User: The target is a PD(D/E)XK endonuclease domain-containing protein from the Microgenomates group.

Target sequence: MYPTHFKGLLGELSFIVHLVEKGYVVLTPINSNSCYDIVAEKDGKFTRIQVKYLTSKNGRLRVELDRPKRKTKTYMDRDVDAMGVYDSKNKKFYLIPISSIHHKSEIWLRVSQPRNSQVKNINFAEEFEF

Starting nanobody, numbered sequentially along the chain: QVQLVESGGGLVQAGGSLRLSCAASGRTRRLYRTGWFRQAPGKEREFVAAIERYDGTTYYADSVKGRFTISRDNAKNTVYLQMNSLKPEDTAVYYCAAQRNILLPPYEPEGYDYWGQGTQVTVSS

Predicted starting complex, target first:
Amino acid sequence: MYPTHFKGLLGELSFIVHLVEKGYVVLTPINSNSCYDIVAEKDGKFTRIQVKYLTSKNGRLRVELDRPKRKTKTYMDRDVDAMGVYDSKNKKFYLIPISSIHHKSEIWLRVSQPRNSQVKNINFAEEFEF
Amino acid sequence: QVQLVESGGGLVQAGGSLRLSCAASGRTRRLYRTGWFRQAPGKEREFVAAIERYDGTTYYADSVKGRFTISRDNAKNTVYLQMNSLKPEDTAVYYCAAQRNILLPPYEPEGYDYWGQGTQVTVSS
Repeated sequence: MYPTHFKGLLGELSFIVHLVEKGYVVLTPINSNSCYDIVAEKDGKFTRIQVKYLTSKNGRLRVELDRPKRKTKTYMDRDVDAMGVYDSKNKKFYLIPISSIHHKSEIWLRVSQPRNSQVKNINFAEEFEF
Repeated sequence: QVQLVESGGGLVQAGGSLRLSCAASGRTRRLYRTGWFRQAPGKEREFVAAIERYDGTTYYADSVKGRFTISRDNAKNTVYLQMNSLKPEDTAVYYCAAQRNILLPPYEPEGYDYWGQGTQVTVSS
């Protein structure tokens, strides 16, 4: 099991490789206090991405948004464009627009089909697969 | 897996108005952005307008700003283009298009995954 800071680095590097393979330019901030980890660029479009290394549990991924210490209520909406998720167990990549989280502090993604076919109010990970 | 159907095209006098509709069906929850492109005879397909699914952010070509308004009804999976103060230069086939990939700009046709059949708009002088 990797330490927490190593998992963060591994998630970022994995996502960078994935983006480069898909033809994106990838930029990283030099500043250590940035709210986003990487920037993807293609055709003049820049997208600020915060990356999470996650392991699914009970068929779900819990994607928690990092909160800035300055305590503004919509700060994340202004500082990042998307959450990038590396699902280490399934070796899959997800890209979640911040606007789809609707100012919540987290979003849950289901990576397996619910046993009873319940689909109401469920965010399926495959809808964000990248 | 996604089908887009345009409606509302037709013939209109210069200075008039038309409202185009784009109804989406299928796996529409995967769509990030829906927009309109147009193609006049002998010209390349060009960007007109787009709207984002989640927060309603809009984009317009400079040639239509102030005259055209894009809007959405997510409950009906439908996007609208209200076209006012129409000019003969607006004559074209108008295509609805949808984009899954949030990392791509709204203005390039190559970034759109799904396309409608097109609806003719003709503006007479």

Advisor: All structures here are computed, and each effect comes from comparing predicted interfaces rather than from measurement.

User: The first step pairs R30→Y in the binder's CDR1 with I102→V in CDR3. R30 hydrogen-bonds to the target's E126 backbone and lies against E127. I102 touches target L95 and P97, with a backbone hydrogen bond to K45. What happens?

Advisor: The predicted effect is negative, so the starting design remains the current lead. The variant has no reliable placement. Losing a positive charge beside glutamates could matter, as could shortening a hydrophobic side chain, but the two cannot be separated.

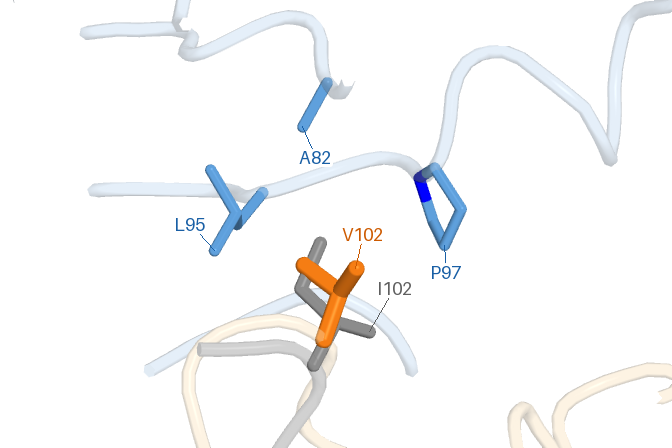
I102→V near target A82, L95 and P97, with the old side chain gray, the new one orange and target residues blue. Each close-up shows one of several predicted models, with close polar atoms joined by dashes; a bond that most other predictions lack is treated as absent in the text.

User: What about R33→I in CDR1? The arginine sits near a like charge, the target's K45.

Advisor: The predicted effect is neutral, and the mutation is not kept. I33 has no consistent partner. Binder L104 gains target K42, while R29 loses its packing on target E127 and Y54 on P97. These shifts may offset any relief from repulsion.

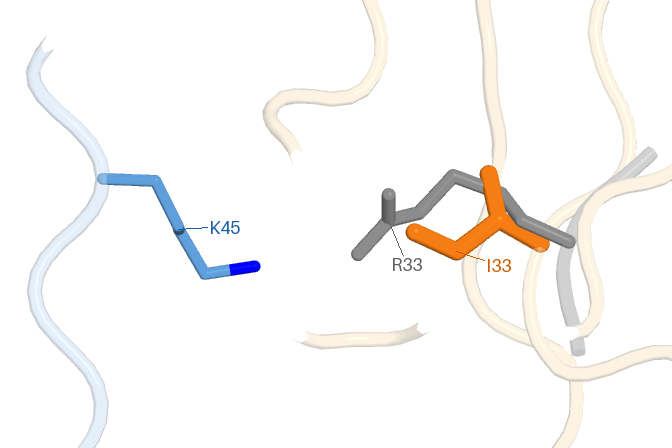
R33→I beside target K45.

User: In CDR2, D55 rests against the target's S99. How does D55→S fare?

Advisor: By the model, it is less likely to bind and is dropped. No dependable pose emerges. Aspartate may support the loop's shape or fit this helical patch better, though its contact alone does not explain the result.

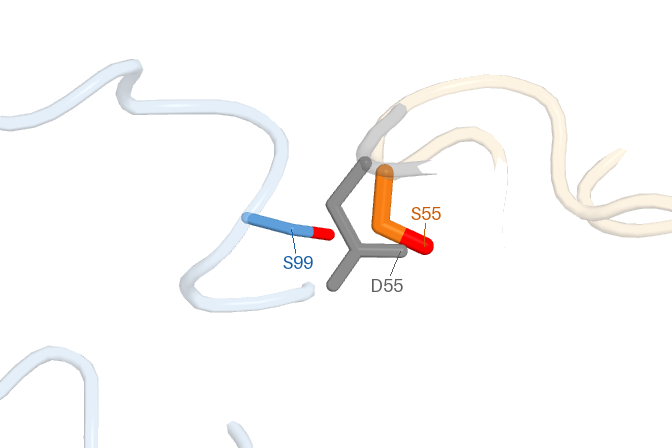
D55→S beside target S99.

User: And R30→N alone, changing the arginine that meets target E126 and E127?

Advisor: The predicted effect is negative, leaving the current lead in place. The binding position becomes uncertain. Asparagine can hydrogen-bond but is short and neutral, so this acidic patch probably favors arginine's reach and charge.

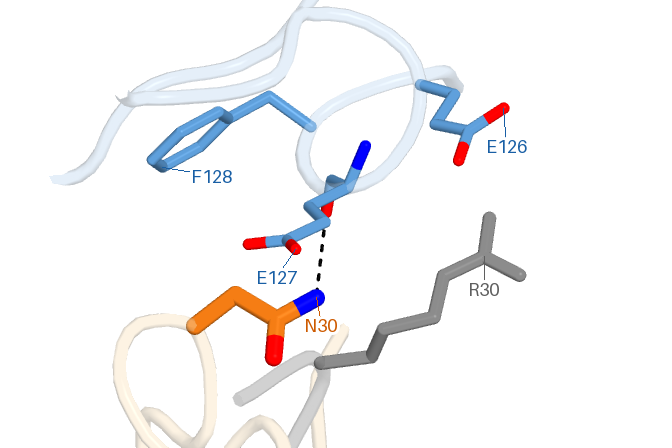
R30→N near target E126, E127 and F128.

User: Next come Y32→W in CDR1 and Y54→L in CDR2. Both tyrosines touch the target's P97, and Y54 also covers S99 and S100.

Advisor: This pair is far less likely to bind, by the model, and is discarded. No convincing complex forms. Tryptophan might crowd the proline, or leucine might lack the flat ring and hydroxyl that suit this surface. Either could be responsible.

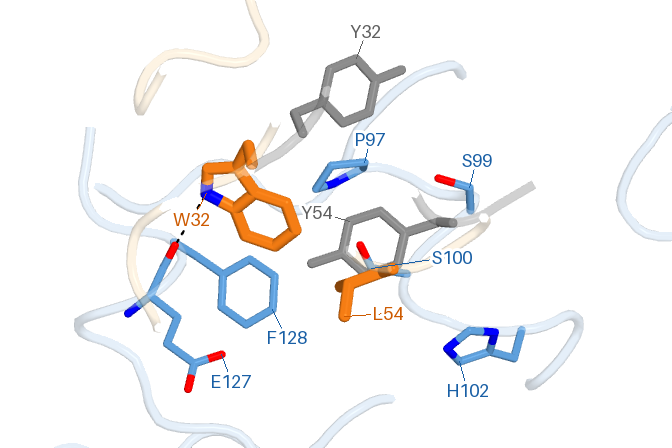
Y32→W and Y54→L near target P97, S99 and S100.

User: What does I102→D do, where isoleucine lies on target L95 and P97 and its backbone bonds to K45?

Advisor: It has a strongly negative predicted effect and is set aside. The model finds no trustworthy arrangement. Burying a carboxylate against nonpolar residues would strip away its water with little in return, which is the likely cost.

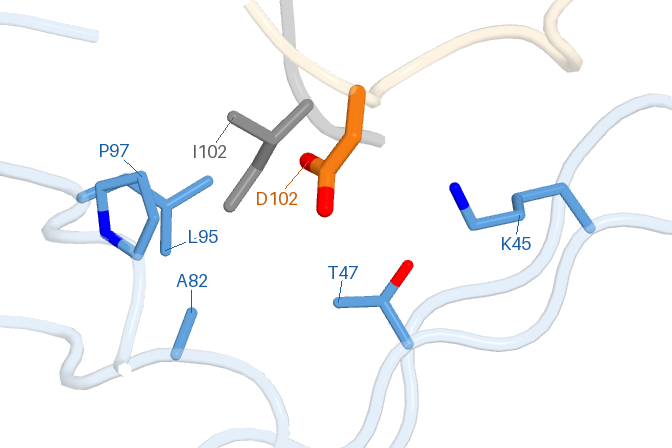
I102→D, laid onto the earlier design's pose, near target K45, A82, L95 and P97.

User: Its neighbor L103 nestles among the target's Y24, T47, L95 and F130. What about L103→Y?

Advisor: The model makes binding much less likely, so leucine stays. The variant has no well-defined pose. A site bounded by so many side chains plausibly has little room for a rigid ring with a polar tip.

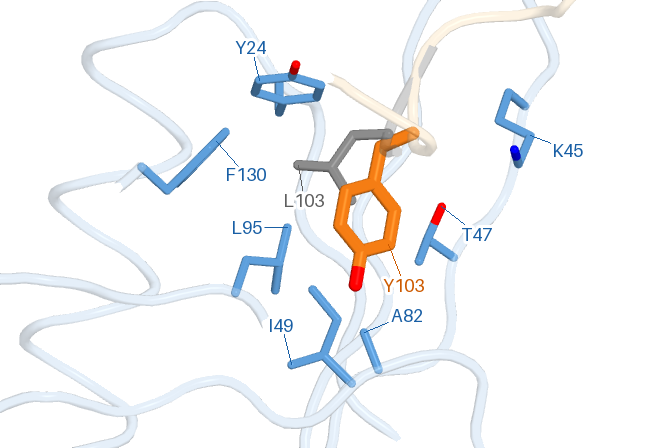
L103→Y, laid onto the earlier design's pose, among target Y24, T47, L95 and F130.

User: Further along CDR3, P105 touches the target's K45. How does P105→L turn out?

Advisor: The predicted effect is positive, and this becomes the current lead. L105 contacts both K45 and D43 on the target, and binder I102 now reaches target D81. Leucine can lie along lysine's hydrocarbon stem, and removing proline may let the loop settle more snugly.

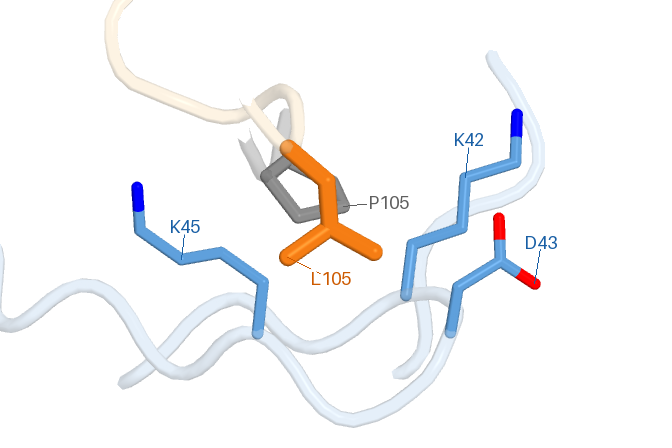
P105→L near target K42, D43 and K45.

User: Now take Y32→M with N101→Y. In the current lead, Y32 touches target P97, and N101 in CDR3 touches target F130.

Advisor: Together they make binding less likely, by the model, and neither is kept. Both positions retain their partners, and M32 and Y54 gain target F128. However, binder I102 loses target D81, L95 and its backbone bond to K45. The peripheral gains seem to come at the expense of CDR3's seating, though which mutation causes this is unclear.

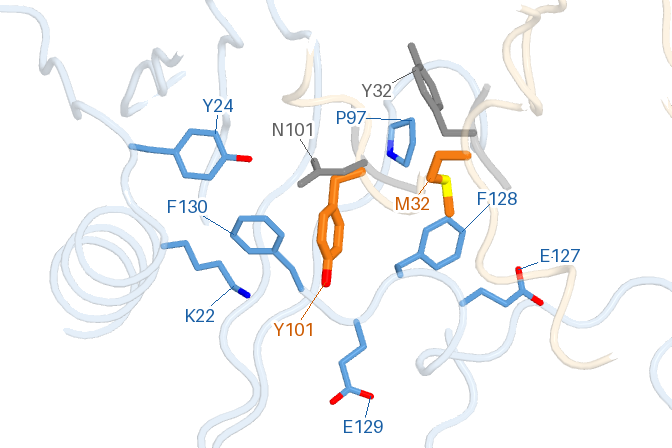
Y32→M and N101→Y near target P97, F128 and F130.

User: What about I102→M? Isoleucine currently contacts target D81, L95 and P97, plus K45 through its backbone.

Advisor: Here the predicted effect is large and positive, giving a new current lead. M102 keeps D81, L95 and P97 and adds the target's A82, although the K45 bond is not seen in this structure. A longer, flexible, nonpolar chain probably fills the hollow better. That also fits the poor showing of the variants with short valine or charged aspartate.

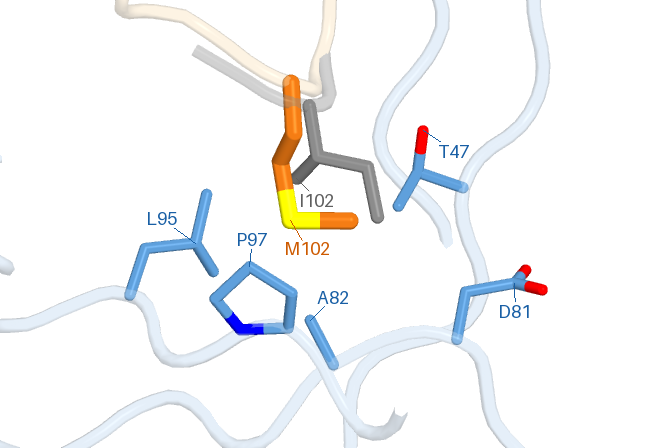
I102→M among target D81, A82, L95 and P97.

User: Next are R53→K in CDR2 and R100→L in CDR3. Neither arginine has a stable contact with the target.

Advisor: The pair is more likely to bind, by the model, and both are carried forward. K53 forms a salt bridge with target E127, while L100 has no regular partner. Binder R29 gives up its E127 salt bridge and its bond to the target's I122 backbone, but gains F124. Y54 now hydrogen-bonds to target E127, and L104's backbone to K45. The reorganization around E127 may help, but so might an indirect effect of L100 on the loop.

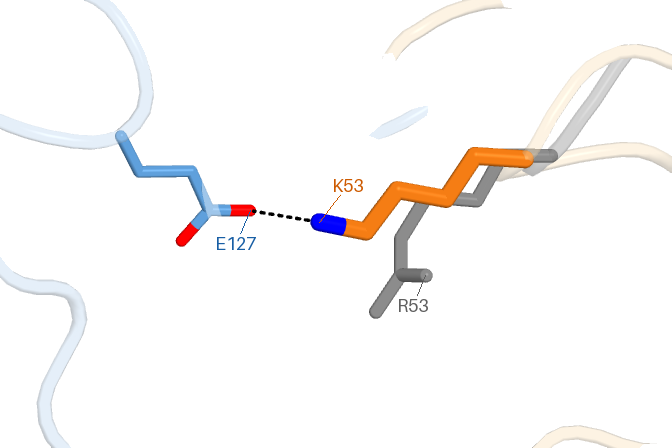
R53→K beside target E127.

User: How about R29→G with L104→N? R29 in CDR1 lies against target F124 and E127. L104 in CDR3 touches target Y24 and bonds to K45 through its backbone.

Advisor: Their predicted effect is negative, so the current lead stands. G29 only grazes E127, and N104 hydrogen-bonds to Y24 in place of leucine's contacts. Binder Y54 loses its bond to E127, and M102 loses the backbone bond to K45 that it has in the current lead. Reduced packing at either site could be responsible.

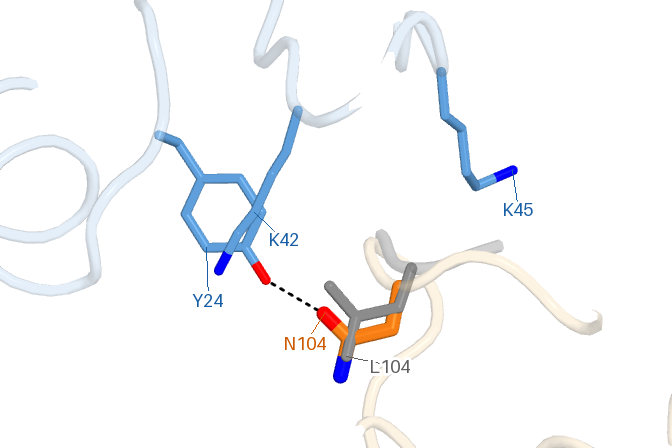
L104→N near target Y24, K42 and K45.

User: What if L105→P restores the proline, where leucine touches target D43 and K45?

Advisor: Binding becomes less likely in the model, so L105 is retained. Proline touches the same residues, but its neighbors shift. Binder L104 trades target Y24 for K42, M102 loses its K45 bond, and R29 slips off target E127. Position 105 therefore seems to matter through how it seats the loop.

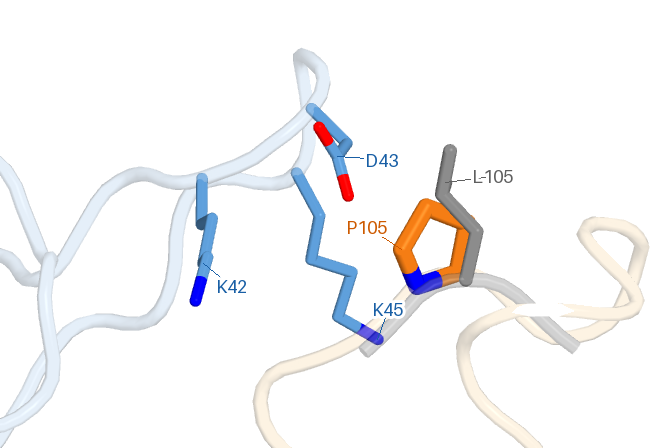
L105→P near target K42, D43 and K45.

User: And Y54→R? This tyrosine spans the target's P97, S99, S100 and F128 and hydrogen-bonds to E127.

Advisor: The predicted effect is sharply negative, and tyrosine stays. R54 keeps S100, hydrogen-bonds to target N123 and forms a salt bridge with E127, but leaves P97, S99 and F128. Despite some gains elsewhere, binder Y32 also loses P97, and R29 and R30 lose their packing on E127. A salt bridge apparently cannot replace the ring's broad coverage, which leucine also lacked in the earlier pair.

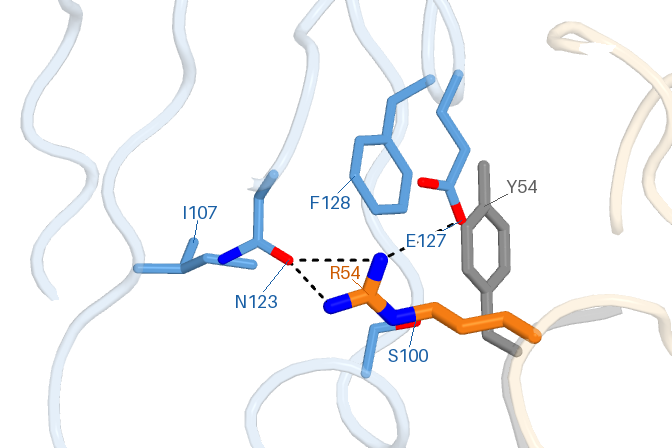
Y54→R, with the old binder laid onto the new pose, near target S100, N123, E127 and F128.

User: What does R29→G do by itself, given arginine's contacts with target F124 and E127?

Advisor: It is about as likely to bind, by the model, and is not adopted. Glycine scarcely meets E127, and binder K53 and Y54 lose their polar links to that glutamate. Those links appear dispensable here. This also points to L104→N, alone or in combination, as the problem in the earlier pair.

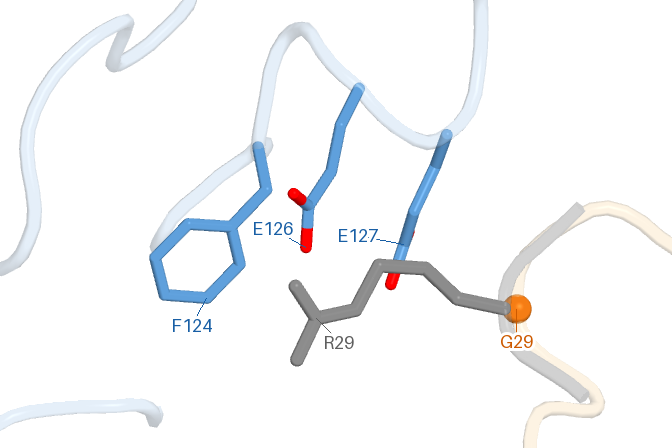
R29→G near target F124, E126 and E127.

User: R27 in CDR1 forms a salt bridge with the target's E126. What about R27→S?

Advisor: The predicted effect is negligible, and the current lead is unchanged. S27 makes no lasting contact. The bridge probably contributes little, as is common for charge pairs exposed to water.

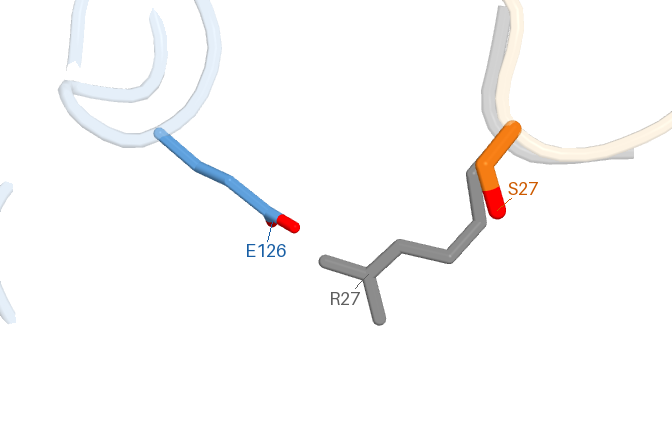
R27→S beside target E126.

User: Which design comes out best, and what does this target want?

Advisor: The best carries R53→K, R100→L, I102→M and L105 from P105→L. It has a confident predicted interface and is far more likely to bind than the start, by the model.

Final sequence: QVQLVESGGGLVQAGGSLRLSCAASGRTRRLYRTGWFRQAPGKEREFVAAIEKYDGTTYYADSVKGRFTISRDNAKNTVYLQMNSLKPEDTAVYYCAAQLNMLLLPYEPEGYDYWGQGTQVTVSS

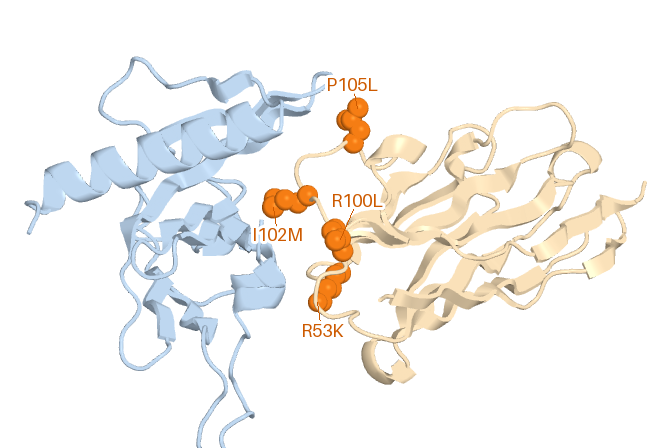
The final complex, with the target pale blue, the binder pale orange and side chains that differ from the start as orange spheres.

The predictions favor a hydrophobic CDR3 stretch. At binder position 102, that means long, flexible methionine against target A82, L95 and P97. Leucine suits 103, among target Y24, T47, L95 and F130, and 105, beside D43 and K45. It probably also suits 104, against Y24.

Outside CDR3, they favor tyrosine at binder position 54 across target P97, S99, S100 and F128, arginine at 30 beside E126 and E127, and aspartate at 55 by S99. K53 and L100 are supported only as a pair, while positions 27, 29 and 33 tolerate the substitutions tried.

The predictions argue against a negative charge at 102, a bulky ring at 103, proline at 105, and trading the ring at 54 for a salt bridge. On this target, close packing and a well-seated CDR3 appear to matter more than extra charge pairs.